Antibody recognition of a bacterial ABM domain-containing protein

The target is a bacterial ABM domain-containing protein, possibly a single domain of it, and the binder is an antibody Fv. Every structure and binding verdict here is a prediction drawn from a modeled interface, and none is measured.

Target sequence: MATAVVVQYRTRPGAAEENQRSIERVFGELAELHPEGLRYTALRMPDGVGFVHVAIVEGETALTDLPAFREFQAGAADRMAEPPVVTRAAVIGAYHP

Starting design: VH: QVQLQQSGPRLVRPSQTLSLTCAISGDSVSSADYEWSWIRQSPSRGLEWLGRTYRIFAWVNDYAVSVKSRITVNPDTSRNQFTLQLNSVTPEDTALYYCARAKVFDESGYFDYWGQGTLVTVSS VL: QSALTQPASVSGSPGQSITISCTGTSSDVGGVGGATWYQQHPDKAPKVLLYYASERASGVSSRFSGSKSGNTASLTISGLQAEDQADYHCSSETSSNQYVFGGGTKLTVL

The predicted pose of the binder on its target:
């Protein structure tokens, strides 16, 4: 049974580009390490400051074991306009050819 | 092995603030994979979740509606612990207080590690 | 007071089976996370038995089983033993990021 964590937030004006660069470093690291049991998507919304992350973690993968994730995490509060909204949802379908 | 060790006073006077601490060993309070809760138990209300703290990107707190106006749960990364502060207590806040851990990425939300419990009496 | 409804007590004899119910709503027990069951002996913290209504936690005997139908979860204990005498709690995480518990069920083994 897979569970998704959905994180939604907005950055301050002027912080969105740094936020995106920090996220891109996380995904660069993931592309090299290929951790098992992690499916992760990060989205920037049309307003330019909204972000949505969807992550599925199965098994023993720990996001805080990733140096780039710790770096993203360390700067995130300073970039956010308000606290993030976190929702847990069941995965009812996923398609990746 | 993960362990949760509680500390704090067992007697609190009405209108004062109840403060408890939960020290964590074998894990990190700032881990993005776990959340840290306070739960209390009384004969009249059974088990009652009070609130949690966890860090996904930034620190997030969620509090039970019934205590939201009086509760604060604070992480302390330097001591690897988290605290409960419950303001303006009344005798109805007399209970056995537990801290507990759950996985962020598990929708079942079960609490897999619990502290030893602290019986707090609110009385004149 | 309790968000989830459990019987206050149940009893059985050694070797028998018993079932404890936990009724909630579509926003908690009826949701995708289902129910979690805890066993609590006197003076000890609760210990998880089942989660997602029917999945056994590590080290839990197969005598403990669970099911869910609609908004009601059931814990079944087969082959009752004296050490099963305890309080049993159900819980669920709601769609509004709250955790809710039943009022608890005291099991007496005669």
């Amino acid at each position: 049974m897979a569970t998704a964590v959905v994180v939604q937030y907005r950055t301050r004006p002027g912080a969105a580009e740094e936020n995106q660069r920090s996220i891109e470093r996380v995904f660069g690291e993931l592309a090299e390490l290929h951790p098992e049991g992690l499916r992760y998507t990060a989205l920037r919304m049309p307003d330019g400051v909204g972000f949505v992350h969807v992550a599925i973690v199965e098994g023993e993968t720990a996001l805080t074991d990733l140096p780039a994730f710790r770096e993203f995490q360390a700067g995130a509060a300073d970039r956010m306009a308000e606290p993030p909204v976190v929702t847990r949802a069941a995965v009812i379908g996923a398609y990746h050819p | 092995q993960v362990q949760l060790q509680q500390s704090g006073p067992r007697l609190v006077r009405p209108s004062q603030t109840l403060s408890l601490t939960c020290a964590i060993s074998g894990d990190s309070v700032s881990s993005a994979d776990y959340e840290w809760s306070w739960i209390r138990q009384s004969p009249s209300r059974g088990l009652e979740w009070l609130g949690r703290t966890y860090r996904i990107f930034a620190w997030v707190n969620d509090y039970a509606v019934s205590v939201k106006s009086r509760i604060t749960v604070n992480p302390d990364t330097s001591r690897n612990q988290f605290t409960l502060q419950l303001n303006s207590v009344t005798p109805e806040d007399t209970a056995l207080y537990y801290c507990a851990r759950a996985k962020v990425f598990d929708e079942s939300g079960y609490f897999d590690y619990w502290g030893q419990g602290t019986l707090v009496t609110v009385s004149s | 007071q309790s968000a989830l409804t459990q019987p206050a007590s149940v009893s059985g004899s050694p070797g028998q089976s018993i079932t404890i119910s936990c009724t909630g709503t579509s926003s908690d027990v009826g949701g995708v996370g289902g129910a979690t069951w805890y066993q609590q002996h006197p003076d000890k913290a609760p210990k998880v038995l089942l989660y997602y209504a029917s999945e056994r936690a590590s080290g839990v005997s197969s005598r403990f089983s669970g099911s869910k139908s609609g908004n009601t979860a059931s814990l079944t204990i087969s082959g009752l033993q004296a050490e099963d005498q305890a309080d049993y709690h159900c819980s669920s995480e709601t769609s509004s990021n709250q955790y809710v518990f039943g009022g608890g069920t005291k099991l007496t083994v005669l």

Numbering runs sequentially along each chain, without an antibody scheme. Binder residues are marked heavy or light.

In the starting design, heavy F57 of CDR-H2 lies between the target's sheet and a helix, among V7, Y9, H53, F69, F72 and M80. Nearby, heavy Y54 and I56 rest on target V86, and heavy R55 hydrogen-bonds to target Q73. From CDR-H3, heavy F105 covers target V5, A55, V57 and L63, while the backbones of heavy V104 and E107 bond to target R88 and T3, respectively. Target R88 also forms salt bridges with heavy E35 and light E93. Each mutant is compared with the parent sequence, the best design up to that point.

1. Following heavy I56E/V104W, the binder is predicted to hold the target less tightly, and the parent stays. Heavy E56 keeps the contact with target V86 and reaches V7. Heavy W104 retains the backbone bond to target R88 and adds packing against V5, V86 and R88. The cost of placing a carboxylate against valines may outweigh these gains, although the replacements cannot be judged separately.

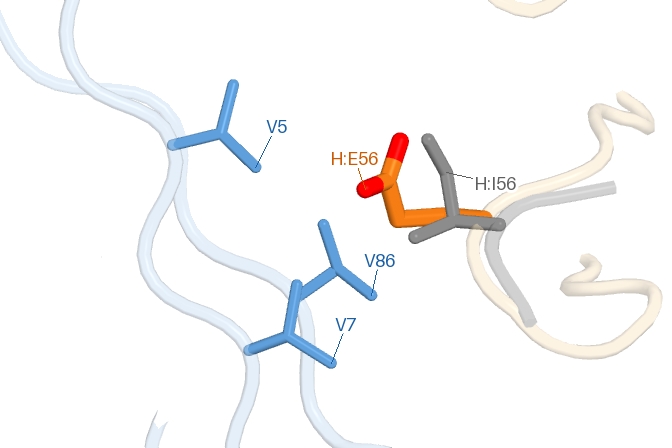
Heavy I56E beside target V5, V7 and V86, with the old side chain gray, the new one orange and target residues blue. Dashes in these pictures mark polar contacts in a single prediction; the description keeps to bonds found in a majority of the models.

2. Heavy R55N/D106T is predicted to be affinity-neutral and is not retained. Asparagine, like arginine, leans on target Q73 and bonds to it through its own backbone, though the bond to the target's backbone disappears. Heavy 106 is peripheral before and after. The positive charge at heavy 55 appears dispensable.

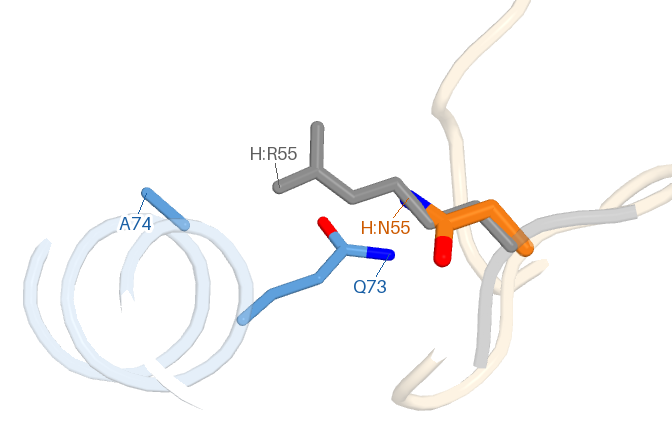
Heavy R55N with target Q73 and A74.

3. In predicted binding, heavy F105L/light E93Y is far inferior to the parent sequence and is discarded. No reliable placement emerges for the mutant, so its contacts are unknown. It shrinks the side chain covering target V5, A55, V57 and L63 and removes an acid paired with target R88. Either loss could be responsible.

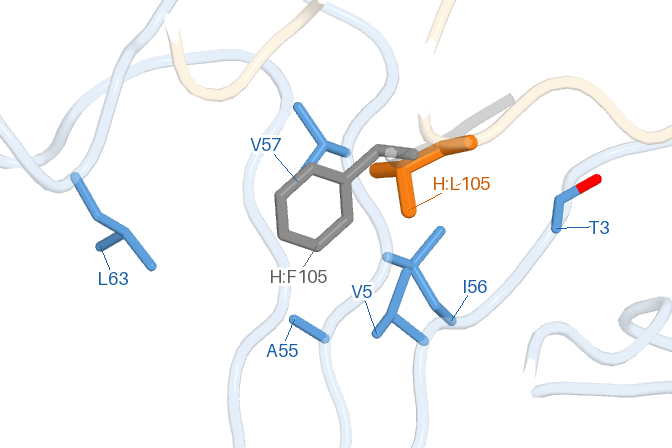
Heavy F105L with target T3, V5, A55, I56, V57 and L63.

4. Mutant heavy V60I/V104D/light N97V has much lower predicted affinity, leaving the parent in place. Its position on the target is also uncertain. In the parent, heavy V60 and light N97 only graze the target, whereas heavy V104 bonds to target R88 through its backbone. Aspartate may be costly to strip of water there, even beside an arginine, but no contacts are available to confirm this.

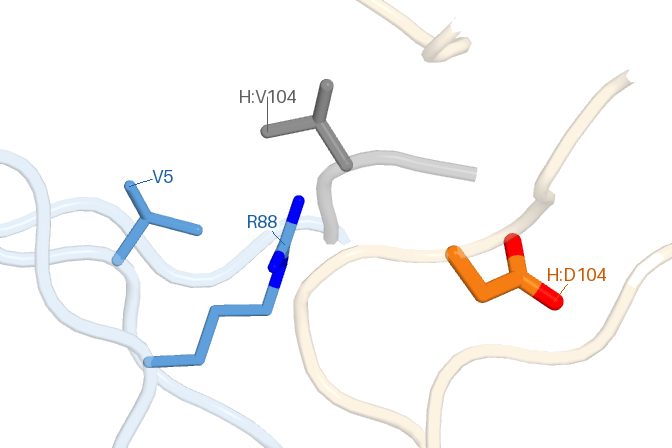
Heavy V104D, with the mutant superimposed on the parent's pose, near target V5 and R88.

5. With heavy R55N/F57S/light Y99E, weaker binding is expected, and the parent stands. Of the pocket that surrounds heavy F57, serine reaches only target F72. Light 99 loses a faint contact with target R88. Since heavy R55N is tolerated in mutant 2, the emptied hydrophobic pocket is the likeliest cause.

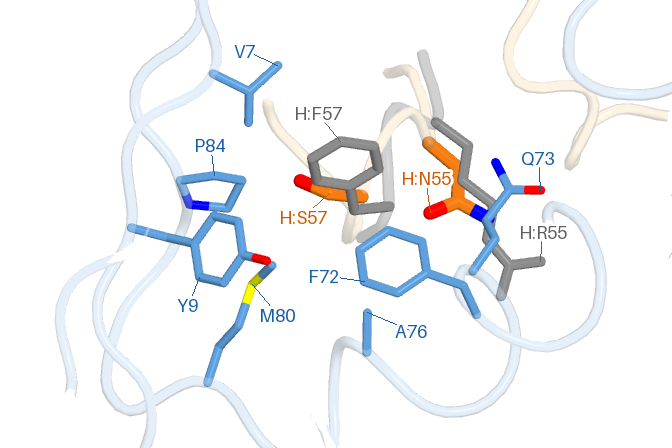
Heavy F57S and R55N with target V7, Y9, F72, Q73, A76, M80 and P84.

6. Heavy R55Y/D106S is computed to enhance affinity and becomes the parent sequence. Tyrosine lies against target Q73 without arginine's hydrogen bonds, and serine makes no lasting contact. Heavy D33 shifts from target A62 to bond with T61, approaching the like-charged E60, while heavy V104 loses its bond to target R88. An aromatic face may suit the helix surface, but these mixed changes do not clearly explain the gain.

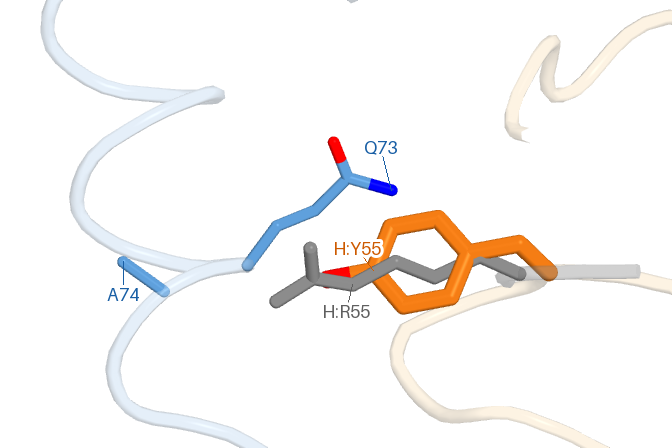
Heavy R55Y with target Q73 and A74.

7. As a binder, heavy Y54F/V104I/G109P is predicted to surpass the parent, and it is carried forward. Heavy F54 still meets target V86, suggesting that the hydroxyl is unnecessary. Heavy I104 restores the backbone bond to target R88, and heavy P109 presses against that arginine, which glycine merely brushes. Proline and β-branched isoleucine both restrict backbone motion and may help hold CDR-H3 in its bound shape.

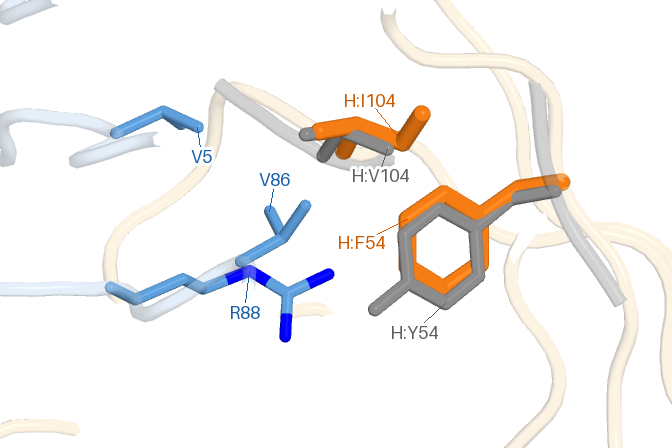
Heavy V104I and Y54F with target V5, V86 and R88.

8. For heavy A32S/F57Y/F105T, modeled affinity is far lower, and the parent is kept. Heavy Y57 preserves the pocket contacts and adds a hydrogen bond to target H53. However, heavy T105 gives up target V5, A55 and V57, and heavy S32 leaves target T61. Uncovering the hydrophobic patch probably matters most, consistent with mutant 3.

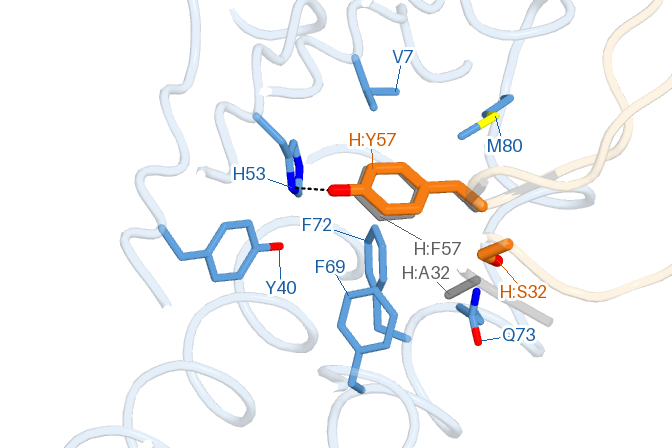
Heavy F57Y and A32S with target V7, Y40, H53, F69, F72, Q73 and M80.

9. After heavy I104H/S106N/P109R, the binder is expected to bind less tightly, so the parent remains. Histidine adds a hydrogen bond to target R88, but heavy R109 brings a positive charge beside the same residue. Heavy N106 only skims target V57 and G59, and heavy F105 loses target A55. Charge repulsion plausibly outweighs the added bond.

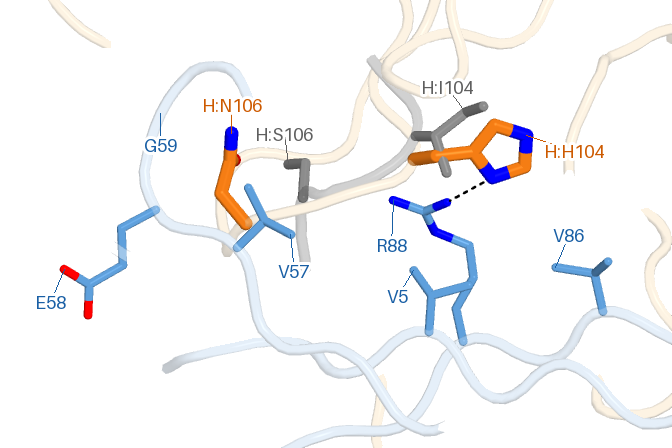
Heavy I104H and S106N with target V5, V57, E58, G59, V86 and R88.

10. The prediction for heavy F57P/I104L is reduced affinity, and the mutant is set aside. Proline touches target F72, A76, M80 and P84 but lacks phenylalanine's reach to V7, Y9, H53 and F69. Leucine keeps the backbone bond to target R88, which points to the underfilled pocket as the more likely cause.

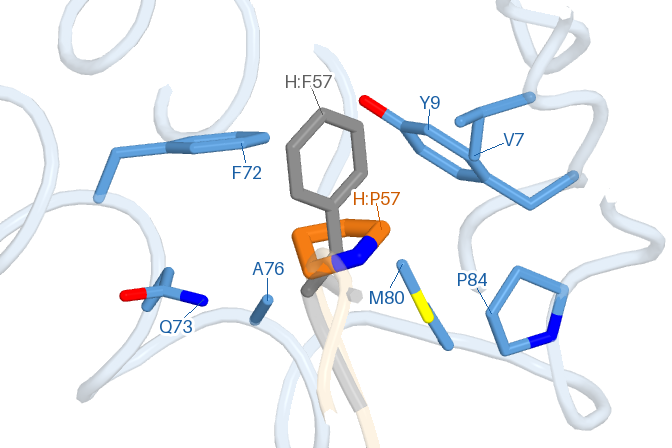
Heavy F57P with target V7, Y9, F72, Q73, A76, M80 and P84.

11. In modeled binding, heavy F54Y/F57Y/E107R falls short of the parent and is dropped. Heavy Y54 stays on target V86, while heavy Y57 fills the pocket and bonds to target H53 and the A77 backbone. Heavy R107 keeps its bond to target T3 but loses glutamate's packing against M1 and A2, and light N97 loses a bond to target V86. A buried hydroxyl must give up water, so its new bond may bring no net benefit.

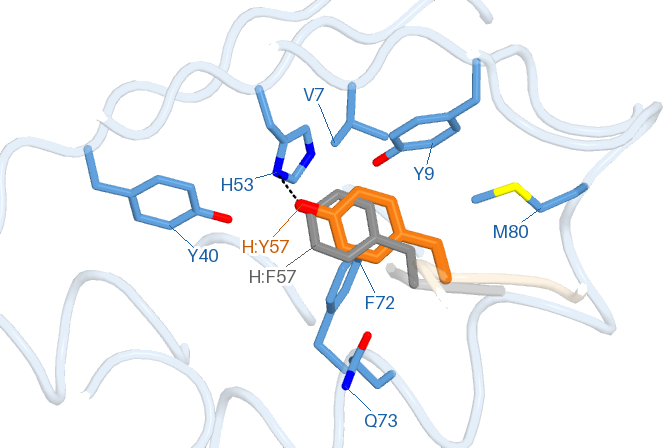
Heavy F57Y with target V7, Y9, Y40, H53, F72, Q73 and M80.

12. Mutant heavy R52Y/light V32I/Y52L shows lower computed affinity and is not adopted. Replacing heavy R52 removes a like charge near target R88, yet the tyrosine finds no stable partner. Light I32 still meets target A90, and light L52 loses a marginal contact with target M1. The bond from light N97 to target V86 also lapses, but otherwise the contacts explain little.

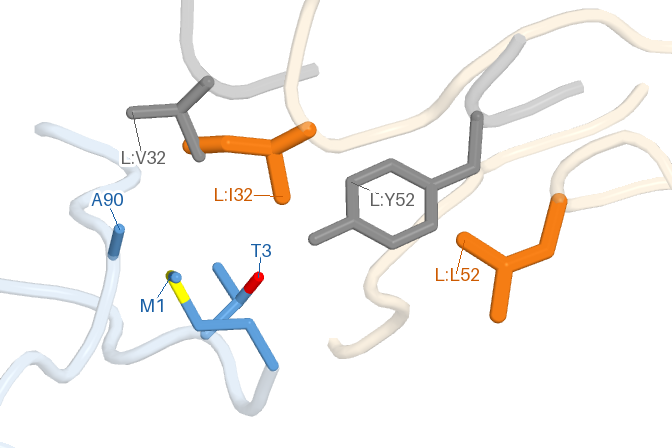
Light V32I and Y52L with target M1, T3 and A90.

13. Following heavy D33N/I104R/light Y52K, predicted binding weakens, and the parent is unchanged. Heavy N33 relieves the charge conflict with target E60, and light K52 bonds to the backbone of target M1. Heavy R104, however, puts a positive charge next to target R88, and heavy F105 loses target A55. As in mutant 9, repulsion is a reasonable suspect.

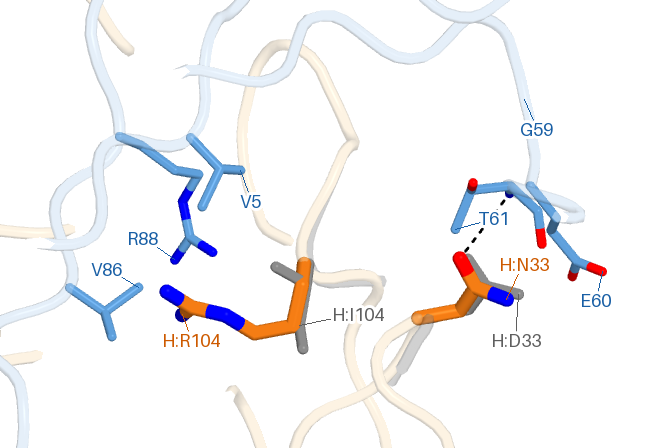
Heavy D33N and I104R with target V5, G59, E60, T61, V86 and R88.

14. Heavy A58G/K103P/light Q98G is predicted to be affinity-enhancing and becomes the new parent. Heavy 103 trades a bond to target G59 for a backbone bond to R88. Heavy G58 largely releases target A77 and P84, while heavy Y55 settles onto target A77, and the backbones of heavy Y55 and F57 bond to target Q73. Light 98 remains out of steady contact. Closer seating on the helix may compensate for the lost heavy E35 salt bridge and lost packing on target M80 and A55.

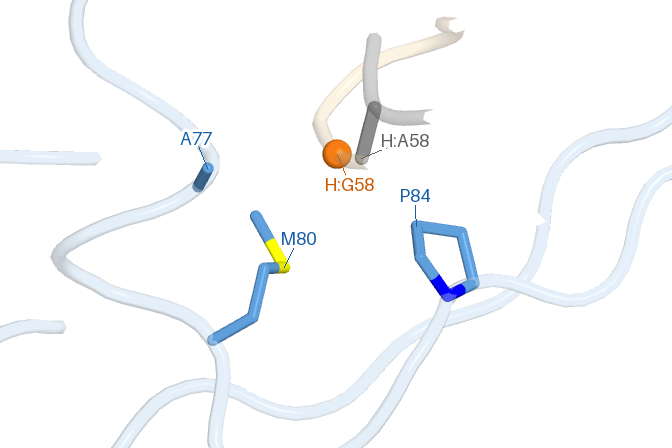
Heavy A58G with target A77, M80 and P84.

15. In expected binding, heavy Y55T/F57H/E107S is far inferior, and the parent holds. Threonine abandons target Q73 and A77. Histidine stays in the pocket and bonds to target Q73 but loses H53 and F69. Heavy S107 retains the backbone bond to target T3, while heavy P103 loses its bond to target R88. Exchanging both large CDR-H2 rings for smaller polar groups probably loosens the wider interface.

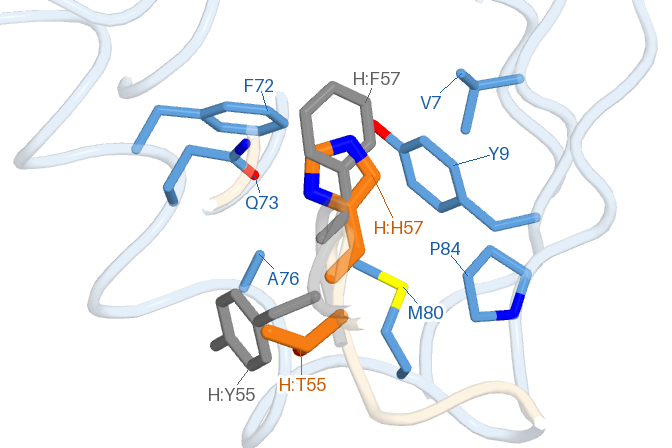
Heavy F57H and Y55T with target V7, Y9, F72, Q73, A76, M80 and P84.

16. For heavy R52Y/W59F/S108T, predicted affinity is much lower, and the mutant is rejected. The original residues touch the target only lightly, yet heavy Y55 loses target A77 and a bond to Q73, and heavy P103 loses its bond to target R88. The heavy E35 salt bridge returns without rescuing the design. The replaced residues may support loop shape, and heavy R52Y is notably shared with mutant 12.

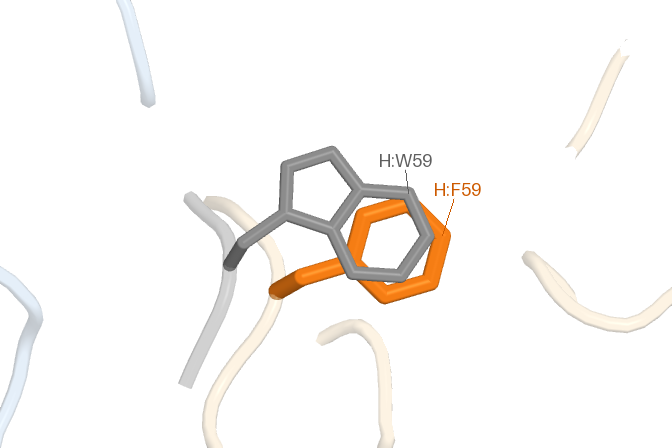
Heavy W59F, with no target residue near enough to be drawn.

17. With heavy G58A/P109G/light V32L, the binder is expected to bind about as tightly as the parent, which is retained. Alanine regains target A77 and P84, and heavy F57 regains target M80. In exchange, heavy Y55 leaves target Q73, heavy G109 scarcely reaches target R88, and light L32 keeps target A90 without R88 or A89. Gains and losses seem to balance, so neither heavy G58 nor P109 appears indispensable.

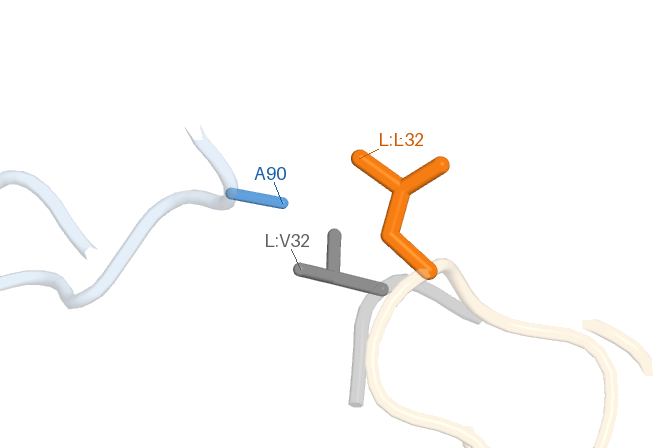
Light V32L near target A90, with the parent superimposed on the mutant's pose.

18. Heavy G58V/S106D/light V32L is modeled as affinity-reducing and is not kept. Valine contacts target A76, A77, M80 and P84, but heavy Y55 loses target A77 and its bonds to Q73. Heavy D106 forfeits the hydrogen bonds that serine makes to target R88 in this parent. Because light V32L is tolerated in mutant 17, crowding at the helix or loss of the serine is the likelier cause.

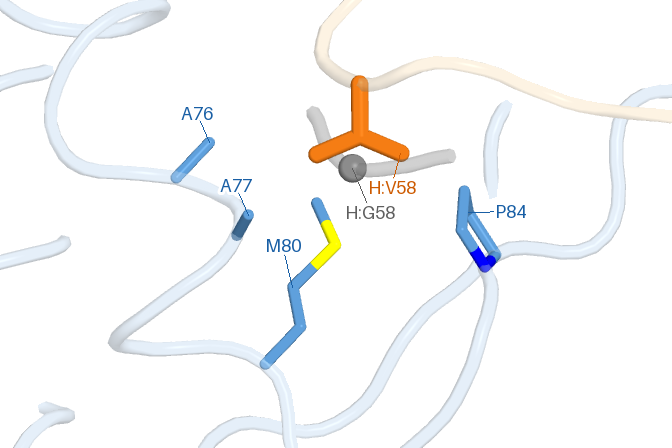
Heavy G58V with target A76, A77, M80 and P84.

The best design overall is mutant 14, which is predicted to bind far better than the start. It accumulates heavy Y54F/R55Y/A58G/K103P/V104I/D106S/G109P and light Q98G.

Final design: VH: QVQLQQSGPRLVRPSQTLSLTCAISGDSVSSADYEWSWIRQSPSRGLEWLGRTFYIFGWVNDYAVSVKSRITVNPDTSRNQFTLQLNSVTPEDTALYYCARAPIFSESPYFDYWGQGTLVTVSS VL: QSALTQPASVSGSPGQSITISCTGTSSDVGGVGGATWYQQHPDKAPKVLLYYASERASGVSSRFSGSKSGNTASLTISGLQAEDQADYHCSSETSSNGYVFGGGTKLTVL

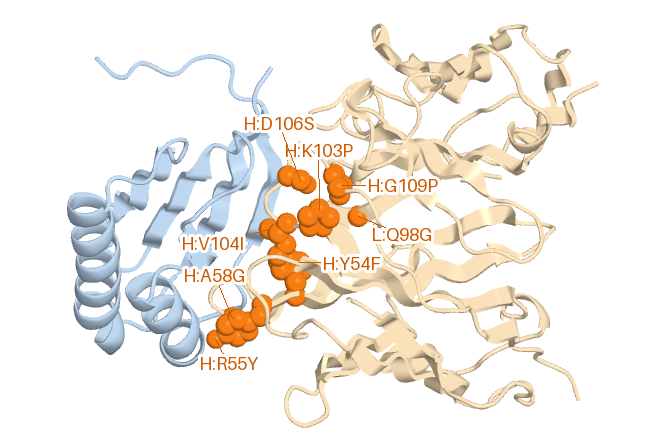
The final complex, with the target pale blue, the binder pale orange and side chains that differ from the start shown as orange spheres.

The predictions favor a binder anchored by phenylalanines, although every replacement is tested alongside others and individual roles remain inferred. Heavy F57 fills the pocket lined by target V7, Y9, H53, F69 and F72, and heavy F105 covers target V5 and T64. Every mutant that alters either fares worse, even when tyrosine adds a hydrogen bond. Around the pocket, the favored arrangement has nonpolar heavy F54 and I56 on target V86, tyrosine at heavy 55 against target Q73 and A77, and glycine or alanine at heavy 58.

At target R88, the predictions favor backbone bonds from heavy P103 and I104, a small neutral serine at heavy 106, packing from heavy P109 and light V32, and a salt bridge from light E93. They disfavor added positive charge at heavy 104 or 109, acids at heavy 56 or 104, and a bulkier residue at heavy 58. They also argue for preserving heavy R52 and W59, which may matter more than their slight contact with the target suggests.